Researcher: The target is an HTH hxlR-type domain-containing protein from Bacteroidota.

Target sequence: MPLKRGYNDCIKTIIPVRDFLDVMSGKWKFPIIVSIGVGNDRFVDIQESIPGITPKVLAKELKELEKHQLIKRTVLSEYPVKIIYTHEPYADTLTPIIYAMKDWGINHRKKVIGT

Starting minibinder: SPHRGSLLGLVFDLLADAGDVPSIKKMLKMPLPPKQKKMLLDMVKEYIKSQNDPKAKEELQEAYAKAAAQ

Co-folded model of the target and the binder:
């Protein structure tokens, strides 16, 4: 039994979970990732697929996802400007996490609502 | 679920669970690497077999054939 290791040491071991939440926090990142995954690769198409998201918020979220190497922004032409967004291979590492969250949510809804 | 190791498989599962035929059709139009494209085509093929709605089945068969020809 670690007598000098207490709750504060336990909290430190969960820091990587906090790091994940810092990356994926907010209500927009998962919908954006799914939208890109169905083939919405233009800014306007992504925005239109997500009710309530503003252009300013979408632009910010896309920059954060790119910073964390979850999506790739590609400039296809400049006259006229054509930019597309696609998943990075690294985004596949989110897959087991999202399945676990989905499974938990389904079971939780059954517990709370009964369906 | 042989596709549960990829985001492509996850997105397809979400669409299939929702019965979102228009989005599945859009997904089939994506430019995909050969292995991912084959995986998507296989998933859609099995999903088509499970469809009872003739209209949805016809629409999915048409989209499947177009994607497979590319």
């Amino acid at each position: 039994m670690p007598l000098k290791r207490g709750y504060n040491d336990c909290i430190k071991t969960i820091i990587p979970v906090r790091d994940f939440l810092d990356v994926m926090s907010g209500k927009w990142k998962f919908p954006i990732i799914v939208s890109i995954g169905v083939g919405n690769d233009r800014f306007v198409d992504i925005q239109e697929s997500i009710p309530g998201i503003t252009p300013k918020v979408l632009a910010k979220e896309l920059k954060e996802l790119e910073k964390h190497q979850l999506i790739k922004r590609t400039v296809l032409s400049e006259y006229p400007v054509k930019i597309i967004y696609t998943h990075e291979p690294y985004a596949d590492t989110l897959t087991p996490i999202i399945y676990a969250m989905k499974d938990w949510g389904i079971n939780h809804r059954k517990k709370v609502i009964g369906t | 679920s042989p596709h549960r190791g990829s985001l492509l498989g996850l997105v397809f599962d979400l669409l299939a669970d929702a019965g979102d035929v228009p989005s599945i059709k859009k997904m089939l139009k994506m430019p995909l690497p050969p292995k991912q494209k084959k995986m998507l085509l296989d998933m859609v093929k099995e999903y088509i077999k499970s469809q009872n709605d003739p209209k949805a089945k016809e629409e999915l068969q048409e989209a499947y054939a177009k994607a497979a020809a590319q």

Modeller: All structures and outcomes here are computed predictions, not assay measurements.

Researcher: What happens on changing the binder's leucine 7 to proline, in helix 1?

Modeller: Predicted affinity is far lower. Leu7 rests against the target's Ile33, His87 and Ala91 and makes backbone hydrogen bonds to Asp92 and Thr95. With proline, no reliable binding arrangement emerges. Proline has no amide hydrogen to donate and less reach, so it probably compromises both bonding and packing.

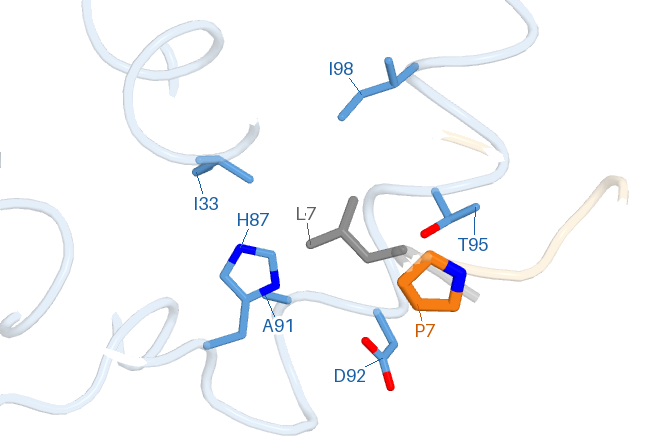
Leucine 7 to proline, with the old side chain gray, the new one orange, and target residues including Ile33, His87 and Asp92 blue. Only one of the repeated predictions is pictured each time, with dashes for its possible hydrogen bonds; the text counts only contacts that most of the models share.

Researcher: And leucine 10 to lysine, further along that helix?

Modeller: This candidate underperforms badly in silico. The binder's Leu10 lies against the target's Ile98 and Tyr99, whereas the lysine version cannot be placed with confidence. The likely problem is the cost of burying a charge against a hydrophobic surface.

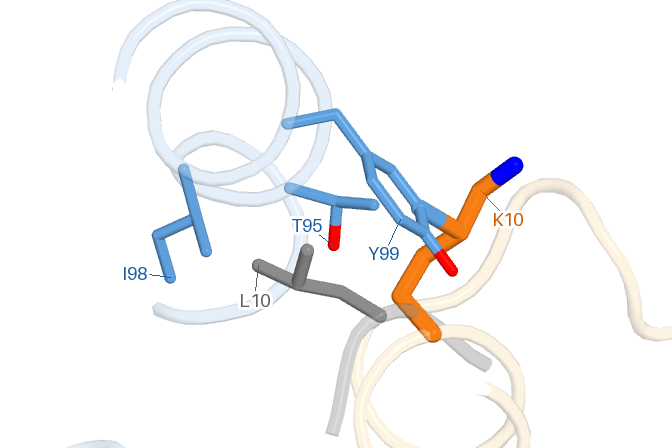
Leucine 10 to lysine, beside the target's Thr95, Ile98 and Tyr99.

Researcher: What about methionine 27 to leucine, in the binder's helix 2?

Modeller: The modelled interaction gets weaker. Met27 contacts the target's Val38, and their backbones share a hydrogen bond. Leucine only grazes Gly37 and Val38, and that bond disappears. The binder's Lys26 and Met30 also lose some packing, although helix 1 gains contacts. A branched side chain may fit here less easily than flexible methionine.

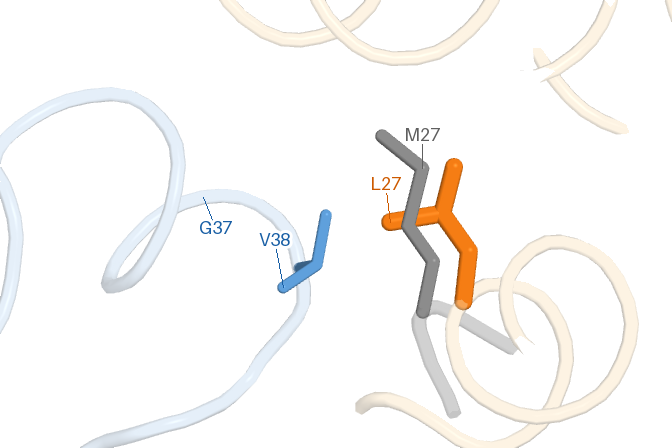
Methionine 27 to leucine, with the target's Gly37 and Val38.

Researcher: How does valine 11 to glutamate fare, in helix 1?

Modeller: It is expected to reduce affinity. Valine touches the target's Gly37; glutamate also reaches Val34 and Val38 and hydrogen bonds to His87. However, the binder's Leu7 loses contact with target Ile33, and binder Met27 loses the backbone bond to target Val38. Those losses, and stripping water from a carboxylate, may outweigh the gains.

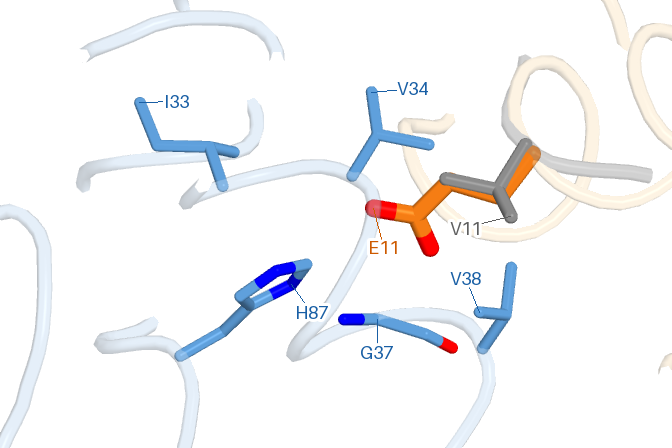
Valine 11 to glutamate, among the target's Val34, Gly37, Val38 and His87.

Researcher: What follows from aspartate 13 to proline, also in helix 1?

Modeller: Predicted affinity is much lower. The binder's Asp13 hydrogen bonds to the target's Tyr99, but with proline the binder's placement becomes uncertain. Proline cannot make that side-chain bond and probably distorts the helix too, so the loss cannot be pinned on the bond alone.

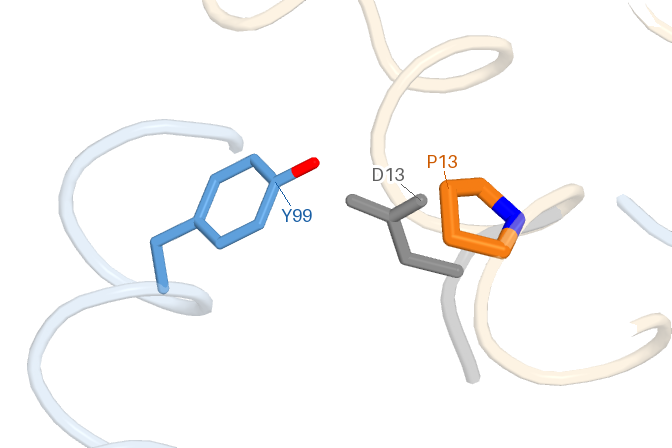
Aspartate 13 to proline, beside the target's Tyr99.

Researcher: What does serine 23 to isoleucine do in helix 2?

Modeller: Predicted affinity is lower. Serine only brushes the target's Val38, while isoleucine settles against it. Meanwhile, the binder's Met27 loses both its packing and its backbone bond there, and binder Lys26 stops packing against target Asn40. The added bulk seems to displace useful neighbours.

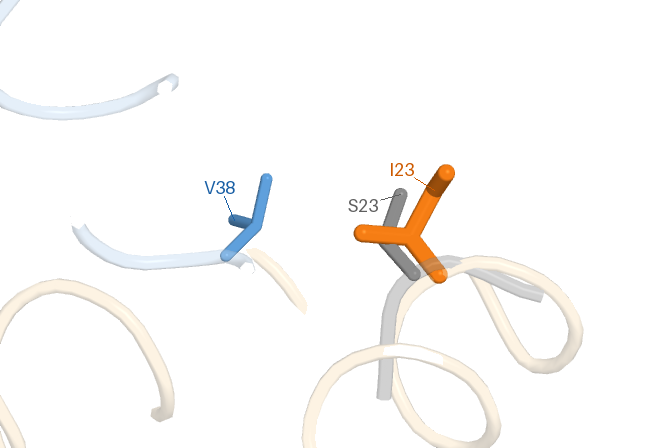
Serine 23 to isoleucine, next to the target's Val38.

Researcher: And lysine 26 to valine, on the same helix?

Modeller: The modelled interaction gets much weaker. The binder's Lys26 lies along the target's Asn40 and hydrogen bonds to it, but the valine candidate finds no dependable fit. Valine's short side chain cannot make that bond, and its branching near the backbone suits helices poorly. Both could contribute.

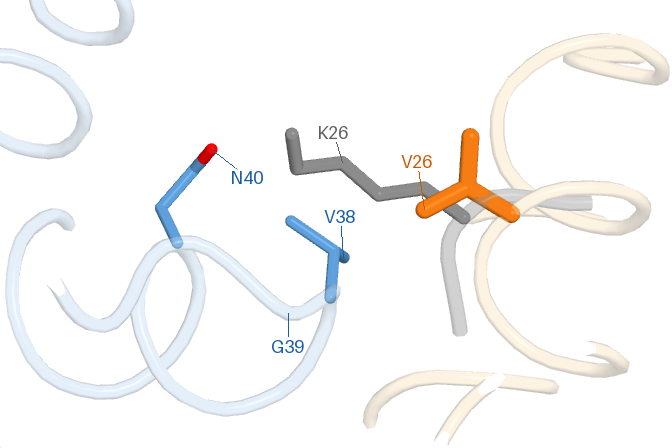
Lysine 26 to valine, near the target's Val38, Gly39 and Asn40.

Researcher: Back in helix 1, what comes of valine 11 to alanine?

Modeller: It underperforms the running best in silico. Alanine keeps the contact with the target's Gly37 and adds Val38, but Val38 loses its backbone bond to binder Met27 and its packing with binder Met30. Glutamate costs the same bond, which suggests that valine's size helps seat the binder against this stretch.

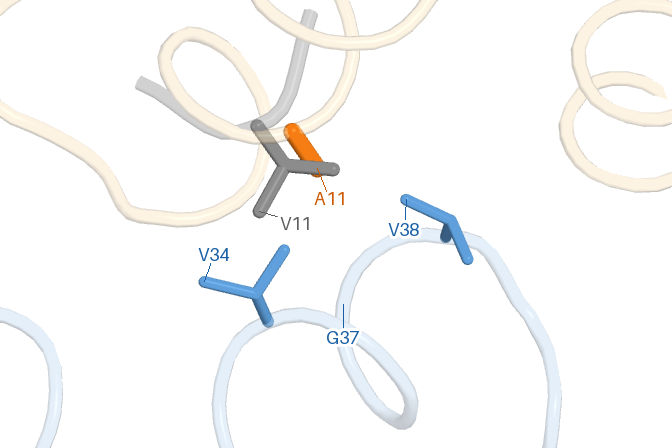
Valine 11 to alanine, with the target's Val34, Gly37 and Val38.

Researcher: What about glutamine 51 to asparagine, in a binder loop?

Modeller: Predicted affinity is about the same. Neither residue has a lasting contact with the target, so shortening this polar side chain plausibly matters little. The starting design remains the running best.

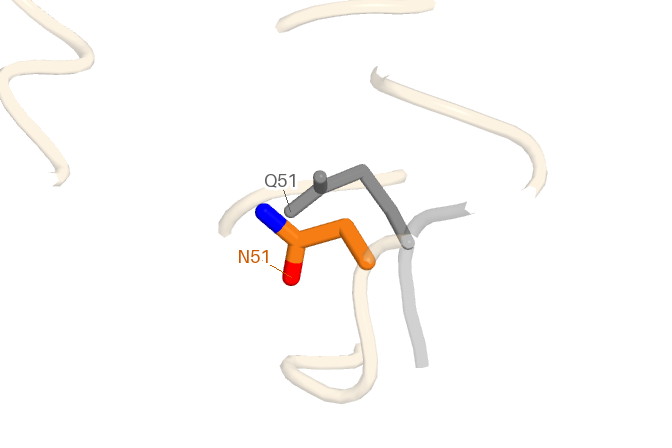
Glutamine 51 to asparagine, with no target residue close enough to draw.

Researcher: How does lysine 26 to leucine compare, in helix 2?

Modeller: This edit is expected to reduce affinity. Leucine leans on the target's Val38, giving up lysine's hydrogen bond and packing with Asn40. The setback is smaller than with valine, perhaps because leucine suits a helix better. Both results point to a preference for a long side chain with a polar tip.

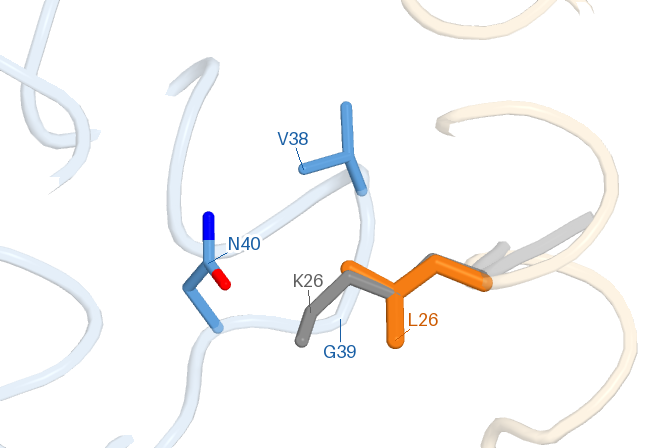
Lysine 26 to leucine, beside the target's Val38, Gly39 and Asn40.

Researcher: And methionine 30 to arginine, in the loop after helix 2?

Modeller: Predicted affinity is higher, and this candidate becomes the running best. Arginine preserves methionine's packing along the target's Gly37, Val38 and Gly39 and adds a hydrogen bond to the Gly37 backbone. Its long stem appears to stand in for methionine while its tip offers a donor to a carbonyl near the end of a target helix. The binder's Leu7, Val11 and Lys26 also gain packing.

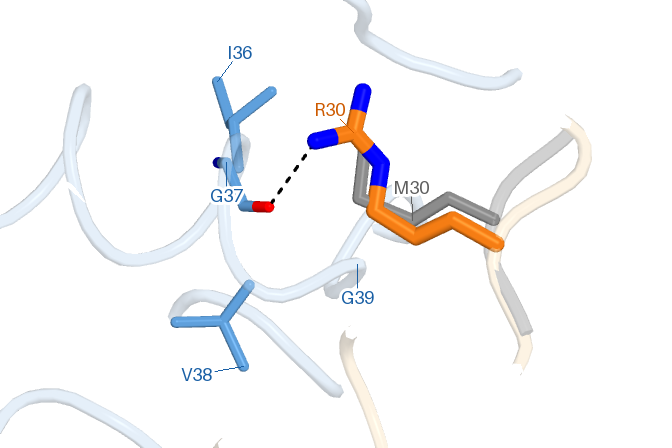
Methionine 30 to arginine, with the target's Ile36, Gly37, Val38 and Gly39.

Researcher: With Arg30 in the binder, what does leucine 7 to methionine do in helix 1?

Modeller: The modelled interaction gets stronger, so this edit is carried forward too. Methionine still meets the target's Ile33, His87 and Ala91 and keeps the backbone bond to Asp92, while its packing shifts from Asp92 to Thr95. It loses its backbone bond to Thr95, but binder Arg4 gains one. A flexible hydrophobic chain may fit this patch better, even though binder Met27 loses its packing against target Val38.

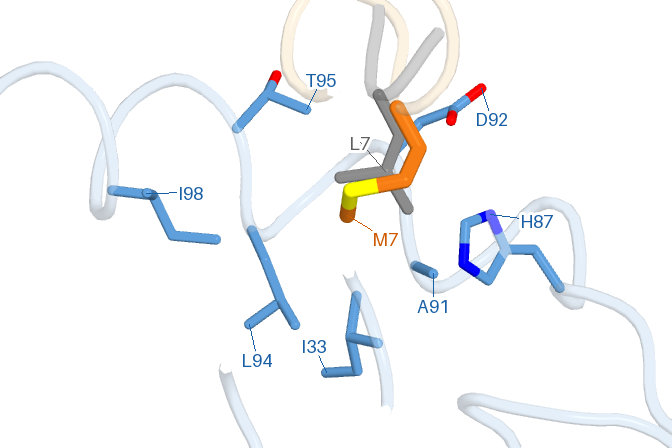
Leucine 7 to methionine, among the target's Ile33, His87, Ala91, Asp92 and Thr95.

Researcher: How does leucine 15 to glutamine fare, further along helix 1?

Modeller: It underperforms the running best in silico. Both side chains rest against the target's Val38, and binder Met27 even regains its packing there, so the contacts do not explain the drop. A polar amide may simply be a poorer partner for valine than leucine is.

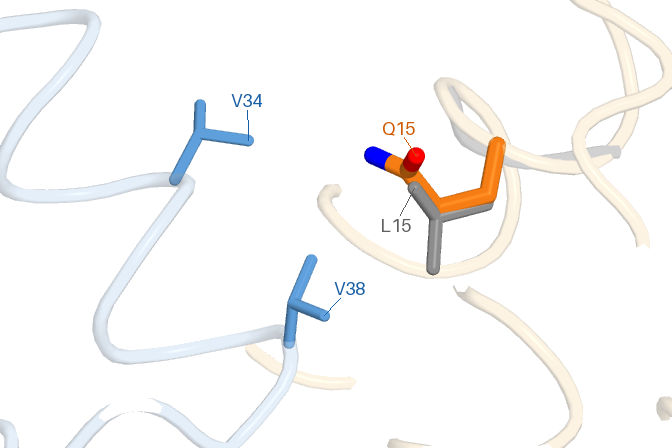
Leucine 15 to glutamine, near the target's Val34 and Val38.

Researcher: What about serine 23 to alanine, in helix 2?

Modeller: The modelled interaction is essentially unchanged, and serine stays. In the running best, Ser23 sits against the target's Val38, and alanine does likewise. Given the isoleucine result, small size seems to matter more here than the hydroxyl.

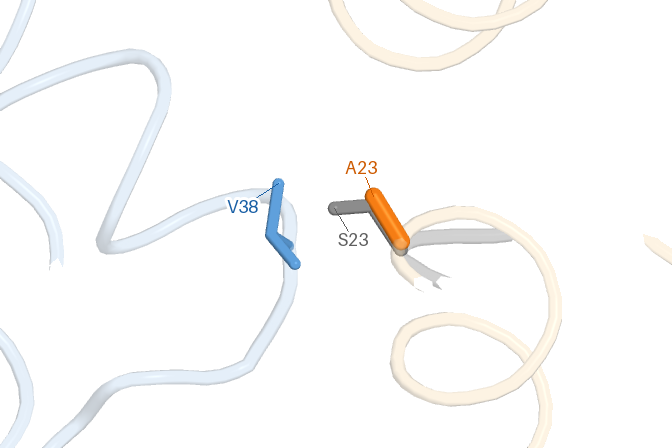
Serine 23 to alanine, next to the target's Val38.

Researcher: And arginine 4 to glutamine, in the loop before helix 1?

Modeller: Predicted affinity holds about level, so arginine is retained. Either residue lies against the target's Tyr99 and makes a backbone hydrogen bond to Thr95. Neither contact appears to need the positive charge.

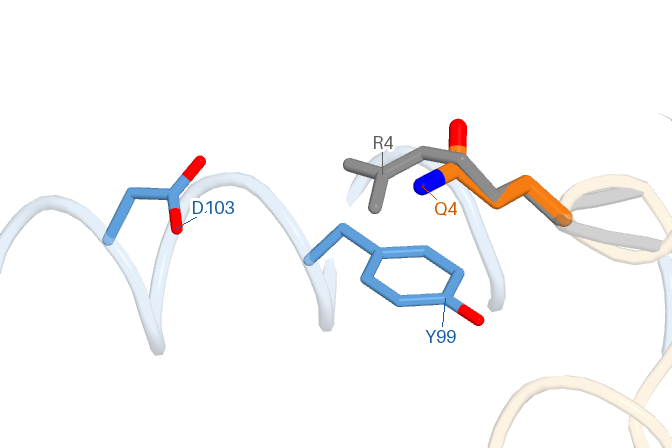
Arginine 4 to glutamine, with the target's Tyr99 and Asp103.

Researcher: What comes of serine 6 to leucine, in that same loop?

Modeller: This candidate performs much like the running best in silico, and the edit is not kept. Serine and leucine both merely skim the target's Asp92 and Thr95, so the extra hydrophobic surface probably finds little to cover.

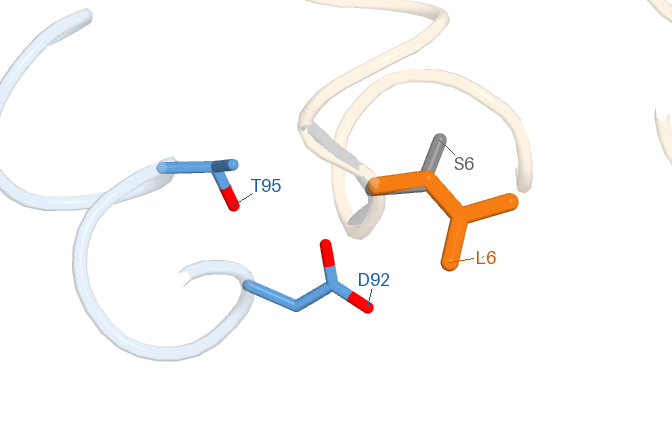
Serine 6 to leucine, near the target's Asp92 and Thr95.

Researcher: Which design is best overall?

Modeller: The one combining methionine 30 to arginine with leucine 7 to methionine. Its predicted affinity is far higher than the starting design's, and its interface is modelled with confidence.

Final minibinder: SPHRGSMLGLVFDLLADAGDVPSIKKMLKRPLPPKQKKMLLDMVKEYIKSQNDPKAKEELQEAYAKAAAQ

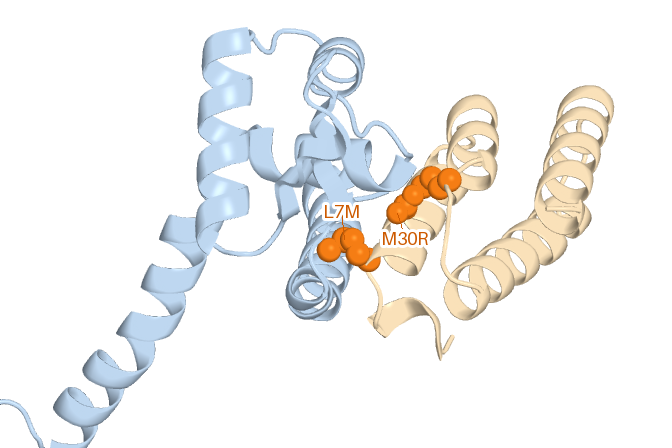
The whole final complex, with the target pale blue, the binder pale orange, and the changed side chains, Met7 and Arg30, as orange spheres.

Researcher: What does this target want from a binder?

Modeller: The predictions favor a hydrophobic face on binder helix 1: flexible methionine at position 7 against the target's Ile33, His87, Ala91 and Thr95, leucine at 10 against Ile98 and Tyr99, a valine-sized residue at 11 against Val34 and Gly37, and leucine at 15 against Val38. Alongside these, binder Asp13 hydrogen bonds to target Tyr99. Binder Leu14 touches target Lys102 and binder Asp17 forms a salt bridge with it, though no edit tests either.

Around the target's Gly37 to Asn40, they favor a small residue at binder position 23, a long, polar-tipped lysine at 26 to reach Asn40, methionine at 27 with its backbone bond to Val38, and arginine at 30 to combine packing with a hydrogen bond to Gly37. Binder positions 4, 6 and 51 tolerate the edits tried.

They disfavor proline in helix 1, charged or polar side chains on its hydrophobic face, shrinking position 11, adding bulk at 23, and branched hydrophobic replacements at 26 or 27.